Side-chain substitutions in a minibinder against a muconolactone isomerase domain

The starting design was a helical minibinder of 79 residues. It laid its second and third helices across the β-strands of its target, a muconolactone isomerase domain-containing protein from a Chloroflexota bacterium.

Target sequence: MMLFLVIATPQPARPSDVVVQRRKMWPWAQNILDLGHARSFYGRPGRGMAAVWDVEDNQMLHSYLNQQSEIMPANFQIFPMIDMDVDFVN

Starting binder sequence: SSEIYEKLSEDEQDEVDITIGALKDFREQNGISEDNPKFQAFVARVASGLADDAPESYKNFRAMSDEEKEALADYIISN

In silico complex, binder last:
Amino acid sequence: MMLFLVIATPQPARPSDVVVQRRKMWPWAQNILDLGHARSFYGRPGRGMAAVWDVEDNQMLHSYLNQQSEIMPANFQIFPMIDMDVDFVN
Amino acid sequence: SSEIYEKLSEDEQDEVDITIGALKDFREQNGISEDNPKFQAFVARVASGLADDAPESYKNFRAMSDEEKEALADYIISN
Repeated sequence: MMLFLVIATPQPARPSDVVVQRRKMWPWAQNILDLGHARSFYGRPGRGMAAVWDVEDNQMLHSYLNQQSEIMPANFQIFPMIDMDVDFVN
Repeated sequence: SSEIYEKLSEDEQDEVDITIGALKDFREQNGISEDNPKFQAFVARVASGLADDAPESYKNFRAMSDEEKEALADYIISN
């Protein structure tokens, strides 16, 4: 399992498109949280989001980010949490 | 302290705010102290990345010096 902090900034969109994007984004994000493939989602759909992802590999992450982009076009900044993927809480 | 945050645009501040929220949740879920040196090193890398890889429209991020990136990291850790 690999941890990534991903920060998504939305690309410009028409106001009517943003309403639709927000309505779709929340159920999608909640499903990923329920599956255990993300640990948190923060922000408001359409204004920027940050998430800590818990995925098997880079390909799984990029597949999810492609899905997110299909709902709400965004630029992504990806920060691998390599120094934090050890059991440092123990 | 808050000087680095207050110079940022609204969009830049929003990005910092969501970063703080996501990292605070992560720390609390995993019992990680804000004093943890691995966590602090990670935040330093995040702050540098937010600045260096920012969209061109995020002019204050794009203009940050190394000292300002350190100040941003400190702000994120302490909030």

Along the binder's second helix, I18, A22, L23 and F26 covered a largely nonpolar stretch of the target running from Y42 and A50 to L3, L5 and V52. From the third helix, F39, F42, V46 and L50 met a patch formed by the target's L5, F79, M81 and M84. At the edges, binder D14 formed a salt bridge with target R47, and binder Q29 and N30 made hydrogen bonds to target R39.

All structures and effects on binding described here were computed, and none was measured. Each trial altered the best design so far, called the current lead, and was compared with it.

The first trial combined R45Y and L50Y in the third helix. Binder R45 had only grazed target F79, while L50 packed against it. With both tyrosines introduced, the predicted verdict was a large impairment, and the binder could not be placed reliably. Two bulky rings may have crowded the area around target F79, but their effects could not be separated.

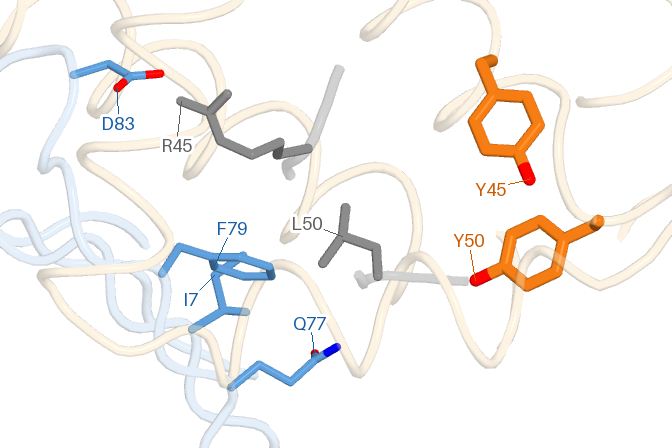
L50Y and R45Y laid onto the earlier pose near target I7, Q77, F79 and D83, with old side chains gray, new ones orange and target residues blue. Each close-up shows one of several predicted models, with close polar atoms joined by dashes; the description keeps to bonds found in a majority of the models.

Trial 2 paired F26A with F42Y. Binder F26 had rested on target L3, V52 and M81, and binder F42 on target L5, F79, M81 and M84. The binder with this pair was a far weaker predicted hit than the current lead, and its position was uncertain. Alanine removes an entire ring and tyrosine adds a polar hydroxyl, so either could have disturbed this nonpolar cluster.

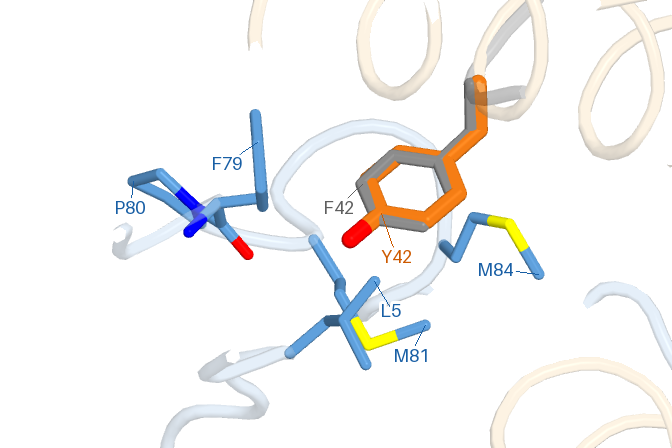
F42Y laid onto the earlier pose beside target L5, F79, P80, M81 and M84.

Trial 3 made Q29M, at the residue hydrogen-bonded to the backbone of target R39, and F42L, at the ring lying among the target's L5, F79 and methionines. The combination was predicted to be strongly unfavorable for binding. Binder M29 packed on target R39 and V52, but L42 kept only target F79. The whole binder shifted, making new polar contacts with target R47 and S40 while its T19 and V46 left target I7 and L5. Leucine may have been too small to fill the ring's place, though the lost hydrogen bond could also have mattered.

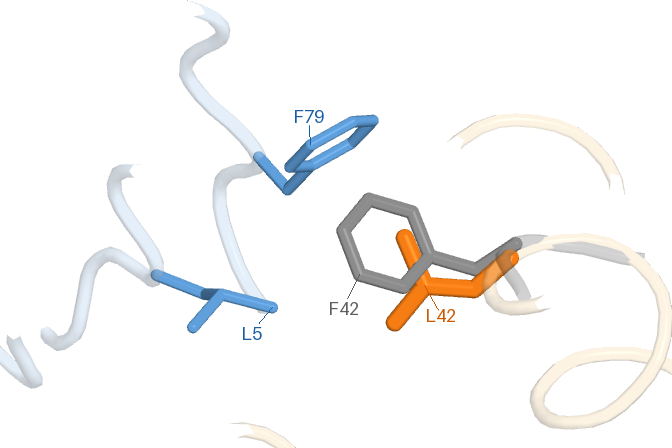
F42L near target L5 and F79, with the old binder laid onto the new pose.

Trial 4 introduced I32P and L50I. Binder I32, in a loop, had lightly brushed target M84 and F88, and L50 lay against target F79. As for this pair, the binder ended up with much worse predicted binding and no dependable pose. Proline restricts the backbone and isoleucine branches closer to it than leucine does, so either might have upset the fit.

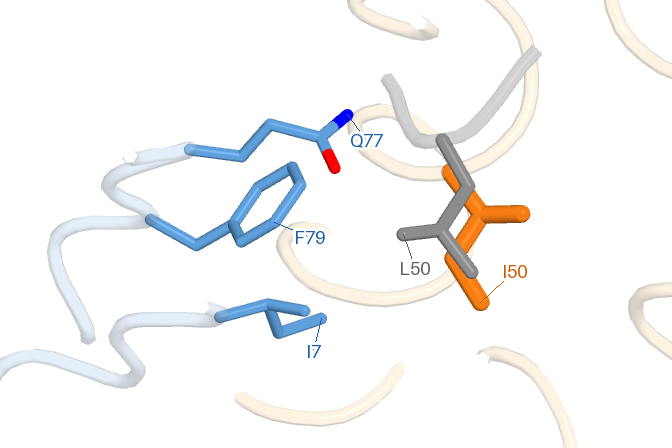
L50I laid onto the earlier pose near target I7, Q77 and F79.

Trial 5 brought together D14E and N79S. Binder D14 held the salt bridge to target R47, whereas the binder's terminal N79 had no lasting contact. With these substitutions on the binder, predicted binding went up, and the variant became the current lead. Binder E14 kept the salt bridge and also packed against the arginine, while S79 stayed free and L50 lost its contact with target F79. Glutamate's extra methylene plausibly allowed charge pairing and packing together, although D14E was not tested alone.

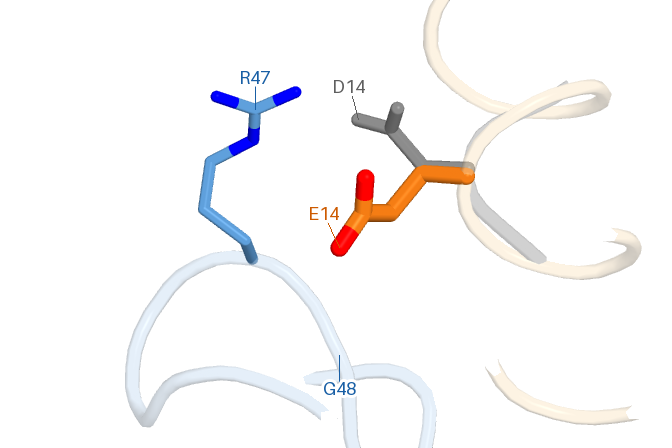
D14E beside target R47 and G48.

Trial 6 combined K38E with F42L. Binder K38 had packed on target D87 and F88 and formed a salt bridge with D87, and F42 still occupied its nonpolar patch. In the model, the pair appeared to leave the binder far worse at binding the target, with no well-defined placement. An acid facing the target's aspartate would be expected to repel it, possibly compounding the loss of the ring.

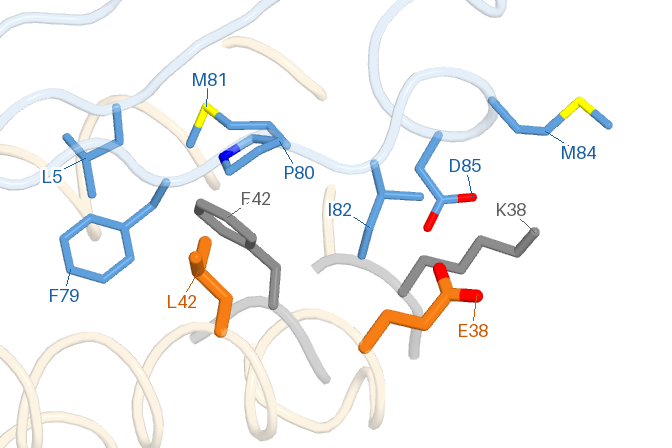
F42L and K38E with target L5, F79, P80, M81, I82, M84 and D85.

Trial 7 joined L23I to R45Y. Binder L23 had sat on target L5, and R45 just reached target F79. When both were introduced, the computed verdict was a severe impairment, and no trustworthy pose emerged. R45Y had now appeared in two heavy losses, which cast suspicion on it, but the altered branching at position 23 could equally have spoiled the packing on target L5.

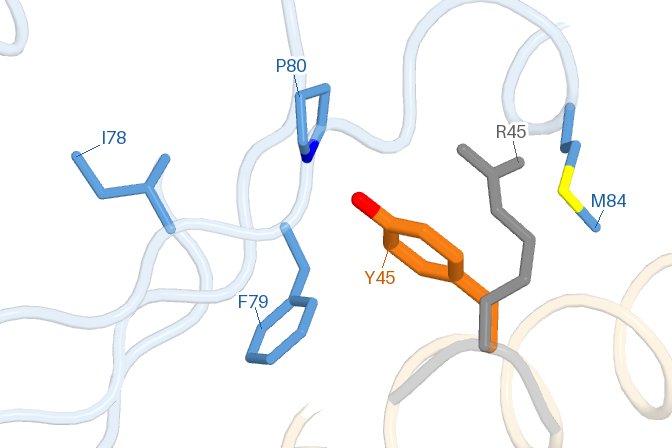
R45Y laid onto the earlier pose near target I78, F79, P80 and M84.

Trial 8 tested Q29N with F42Y, changing the binder's hydrogen-bond partner for the target R39 backbone and its ring against target L5, F79, M81 and M84. The resulting binder was a weaker predicted hit than the current lead. The shorter N29 made no stable contact. Binder Y42 hydrogen-bonded to the backbone of target F79 and packed on P80 and M81, but no longer touched L5 or M84, while binder L50 regained target F79. Satisfying the hydroxyl may have drawn the ring out of its nonpolar seat, so a new hydrogen bond need not be a net gain.

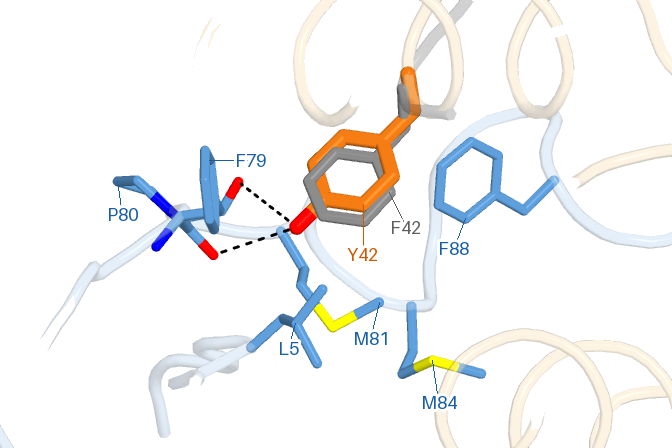
F42Y among target L5, F79, P80, M81, M84 and F88.

Trial 9 paired F42L, in that same seat, with Y58D, at a binder loop residue that had scarcely reached target T9. Together they were predicted to be highly unfavorable for binding. Binder L42 held target L5 and M84 but gave up F79 and M81, and D58 found no steady partner. Binder Q29 also lost its hydrogen bond, and L50 its packing on target I7. Leucine had now accompanied large losses with three different partners, suggesting that position 42 needed the breadth of phenylalanine.

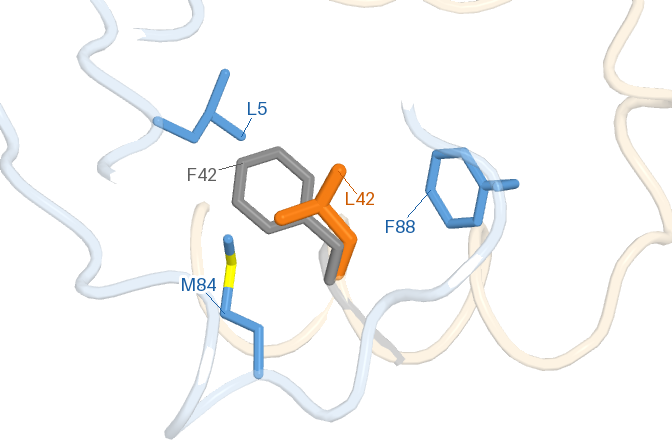
F42L near target L5, M84 and F88, with the old binder laid onto the new pose.

Trial 10 made the single substitution I18A, at a binder residue that had packed on target Y42, G48, M49 and A50. With this change, the binder ended up far worse in predicted binding and could not be positioned with confidence. In this design, the isoleucine apparently supplied packing that a methyl group could not replace.

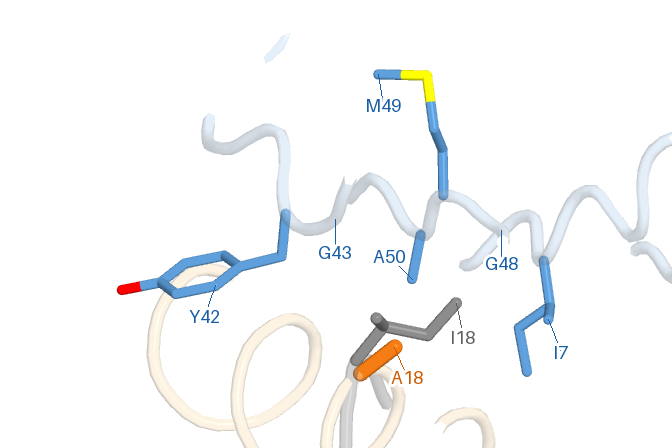
I18A laid onto the earlier pose over target I7, Y42, G43, G48, M49 and A50.

Trial 11 introduced E15L alone. Binder E15 had packed on target I7 and hydrogen-bonded to target T9. With leucine on the binder, predicted binding rose, and the substitution joined D14E and N79S in the current lead. Binder L15 packed on target T9, as did binder P55 and Y58. The salt bridge to target R47 passed from binder E14 to D11, while A22 lost its contact with target A50 and Q29 its hydrogen bond. A nonpolar side chain probably suited this spot because covering a charged carboxylate costs it favorable contact with water.

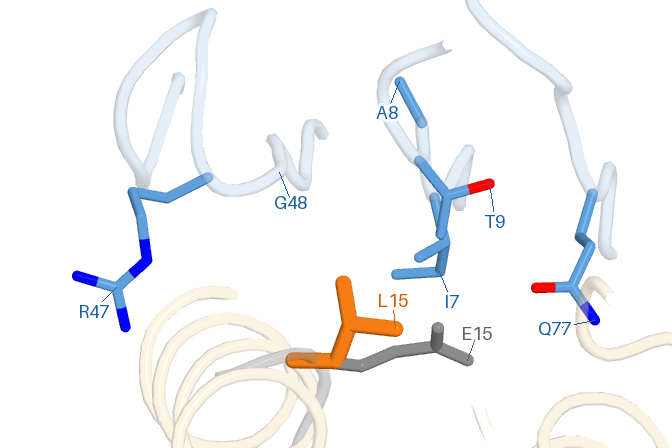
E15L with target I7, A8, T9, R47, G48 and Q77.

Trial 12 made R45H, at a binder arginine that by now formed a salt bridge with target D83. In the model, this appeared to leave the binder no better or worse at binding, and the current lead was kept. Binder H45 only skimmed target F79, while K38 gained a salt bridge with target D87. The arginine's bridge seemed dispensable, perhaps because the new one offset it.

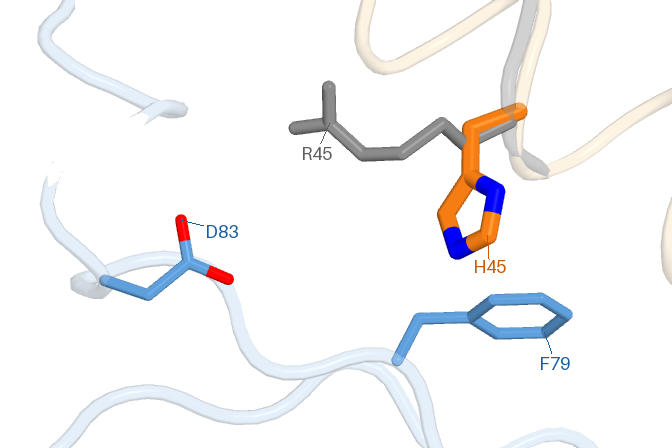
R45H beside target F79 and D83.

Trial 13 combined E14R and A22G. Binder E14 had been packing on target R47, and A22 on target Y42. With both introduced, the predicted verdict was impairment. Binder R14 still packed on target R47 but brought a like charge close to it, and the D11 salt bridge disappeared. Binder G22 hardly reached target Y42 or A50. Binder I18 and F26 lost target Y42 and L3, respectively, though L50 returned to target F79. Charge repulsion and glycine's poor packing and helix propensity were both plausible causes.

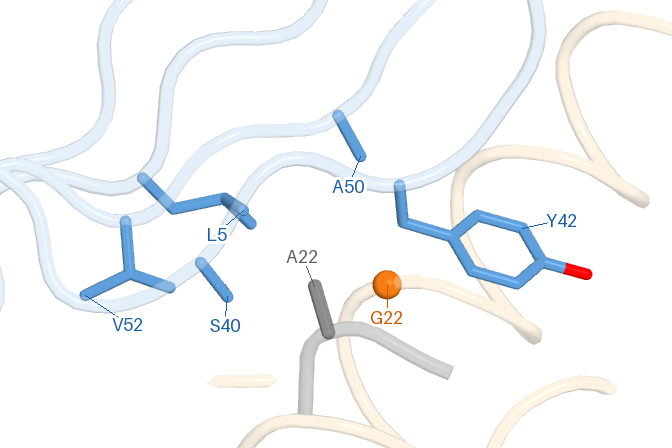
A22G near target L5, S40, Y42, A50 and V52.

Trial 14 made L23E, at the binder leucine resting on target L5. The binder with this glutamate was a much weaker predicted hit than the current lead and had no reliable pose. Because the substitution stood alone, the loss belonged to position 23, where a charge pressed against a leucine would probably be left without water or a partner.

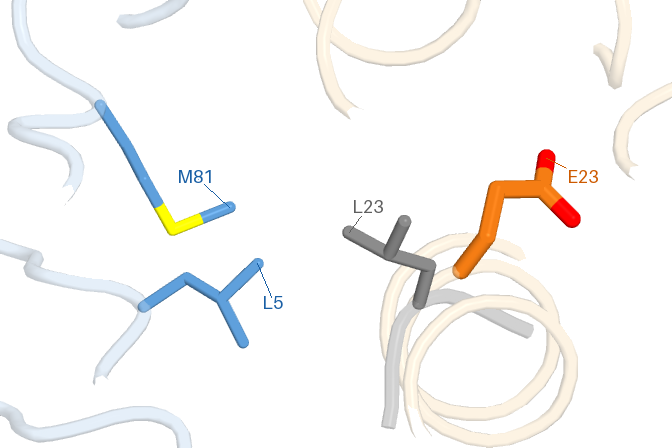
L23E laid onto the earlier pose near target L5 and M81.

Trial 15 paired D25G with D53S. Binder D25 had packed on target Y42, and D53 made only glancing contact with target Q77. The pair was predicted to be about neutral for binding and was not carried forward. Binder G25 retained little contact with the tyrosine, while S53 packed on target Q77. Either both positions contributed little, or a small loss and a small gain cancelled.

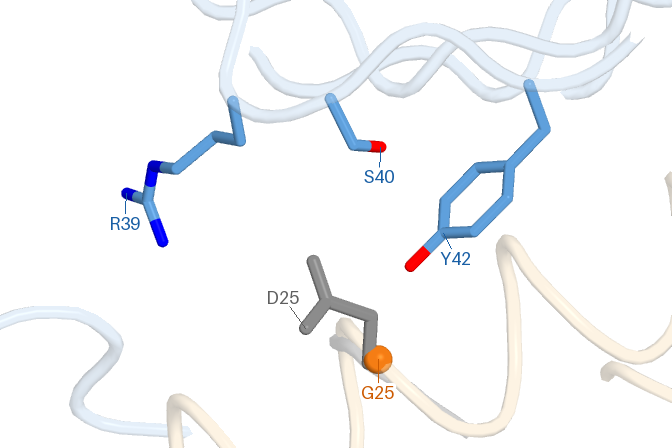
D25G near target R39, S40 and Y42.

Trial 16 combined L15I with I18A. Binder L15 had packed on target T9, and I18 on target Y42, G48, M49 and A50. As for this combination, the binder ended up binding better in the prediction and became the current lead. Binder I15 touched both target T9 and G48, A18 kept target Y42, M49 and A50, and A22 regained target A50.

I18A had been very damaging in trial 10, when position 15 was glutamate. Positions 15 and 18 lie about one helical turn apart, and isoleucine at 15 now covered the target glycine that I18 had vacated. This suggested that the two shared the job of filling one surface, with the smaller A18 perhaps letting the helix settle closer. Neither substitution was tried alone in this background.

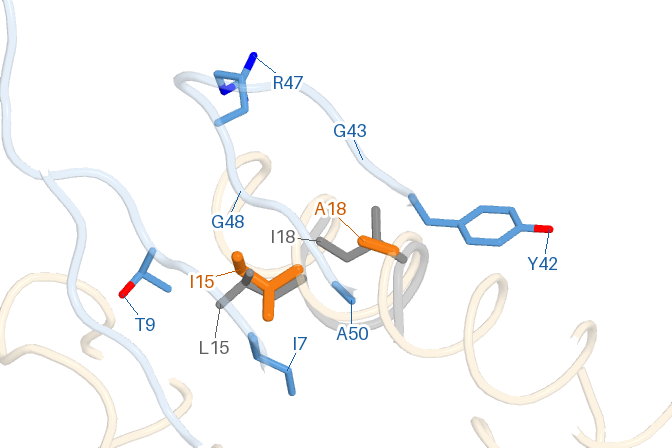
I18A and L15I with target I7, T9, Y42, G43, R47, G48 and A50.

Trial 17 made I15Y and A18I. Binder I15 had covered target T9 and G48, and A18 target Y42, M49 and A50. With both on the binder, predicted binding fell sharply against the current lead. Binder Y15 packed on target I7 and T9 and hydrogen-bonded to Q77, while I18 lay on target G43, G48, M49 and A50. Binder Q29 and N30 recovered hydrogen bonds to target R39, but D25 lost one to target Y42 and L50 left target I7. Since earlier leads had accommodated I18, the tyrosine or the combined bulk was the likelier problem, though the contacts alone did not explain so large a drop.

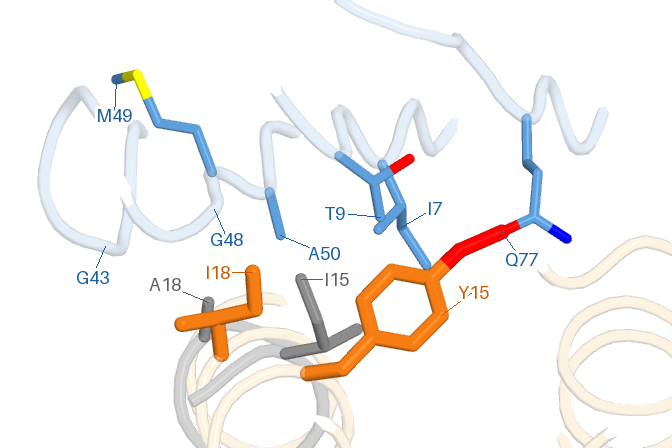
A18I and I15Y with target I7, T9, G43, G48, M49, A50 and Q77.

The best design overall was therefore that of trial 16. It differed from the start by D14E, E15I, I18A and N79S, and its predicted binding was far better, with a confidently modelled interface.

Final binder sequence: SSEIYEKLSEDEQEIVDATIGALKDFREQNGISEDNPKFQAFVARVASGLADDAPESYKNFRAMSDEEKEALADYIISS

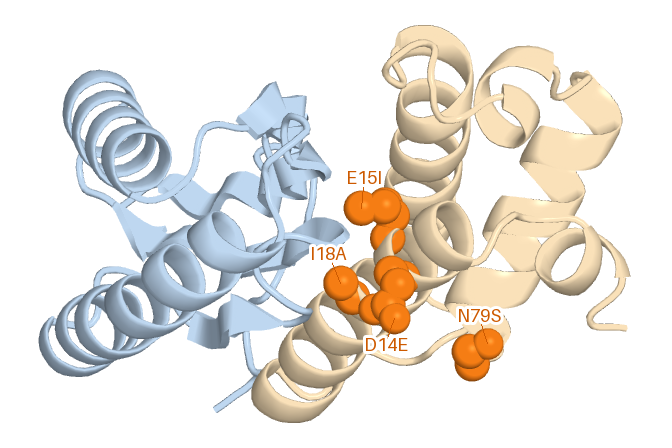
The whole final complex, with the target pale blue, the binder pale orange and the side chains that differ from the start as orange spheres.

For this target, the predictions favored a nonpolar core, with binder L23, F26, F42 and V46 covering the target's L3, L5, V52, F79, M81 and M84, and binder L50 beside target I7. They disfavored glutamate at 23, and every variant that replaced either phenylalanine or L50 did worse, although always with a second substitution present. Toward target T9, G48 and A50, they favored a branched aliphatic residue at binder position 15, with alanine at 18 when 15 was isoleucine, and alanine retained at 22. Alanine at 18 beside glutamate at 15, and tyrosine at 15 beside isoleucine at 18, were combinations to avoid.

At the rim, the predictions favored acids at binder positions 11 and 14, which in the final design paired with target R47 and R44, respectively. Variants that placed like charges opposite target R47 or D87 fared worse. Binder positions 25 and 53 tolerated a joint change, and 45 accepted histidine, though both variants with tyrosine there did poorly. Overall, the predictions favored closely fitted nonpolar side chains over the target's strands, with complementary charges kept to the edges.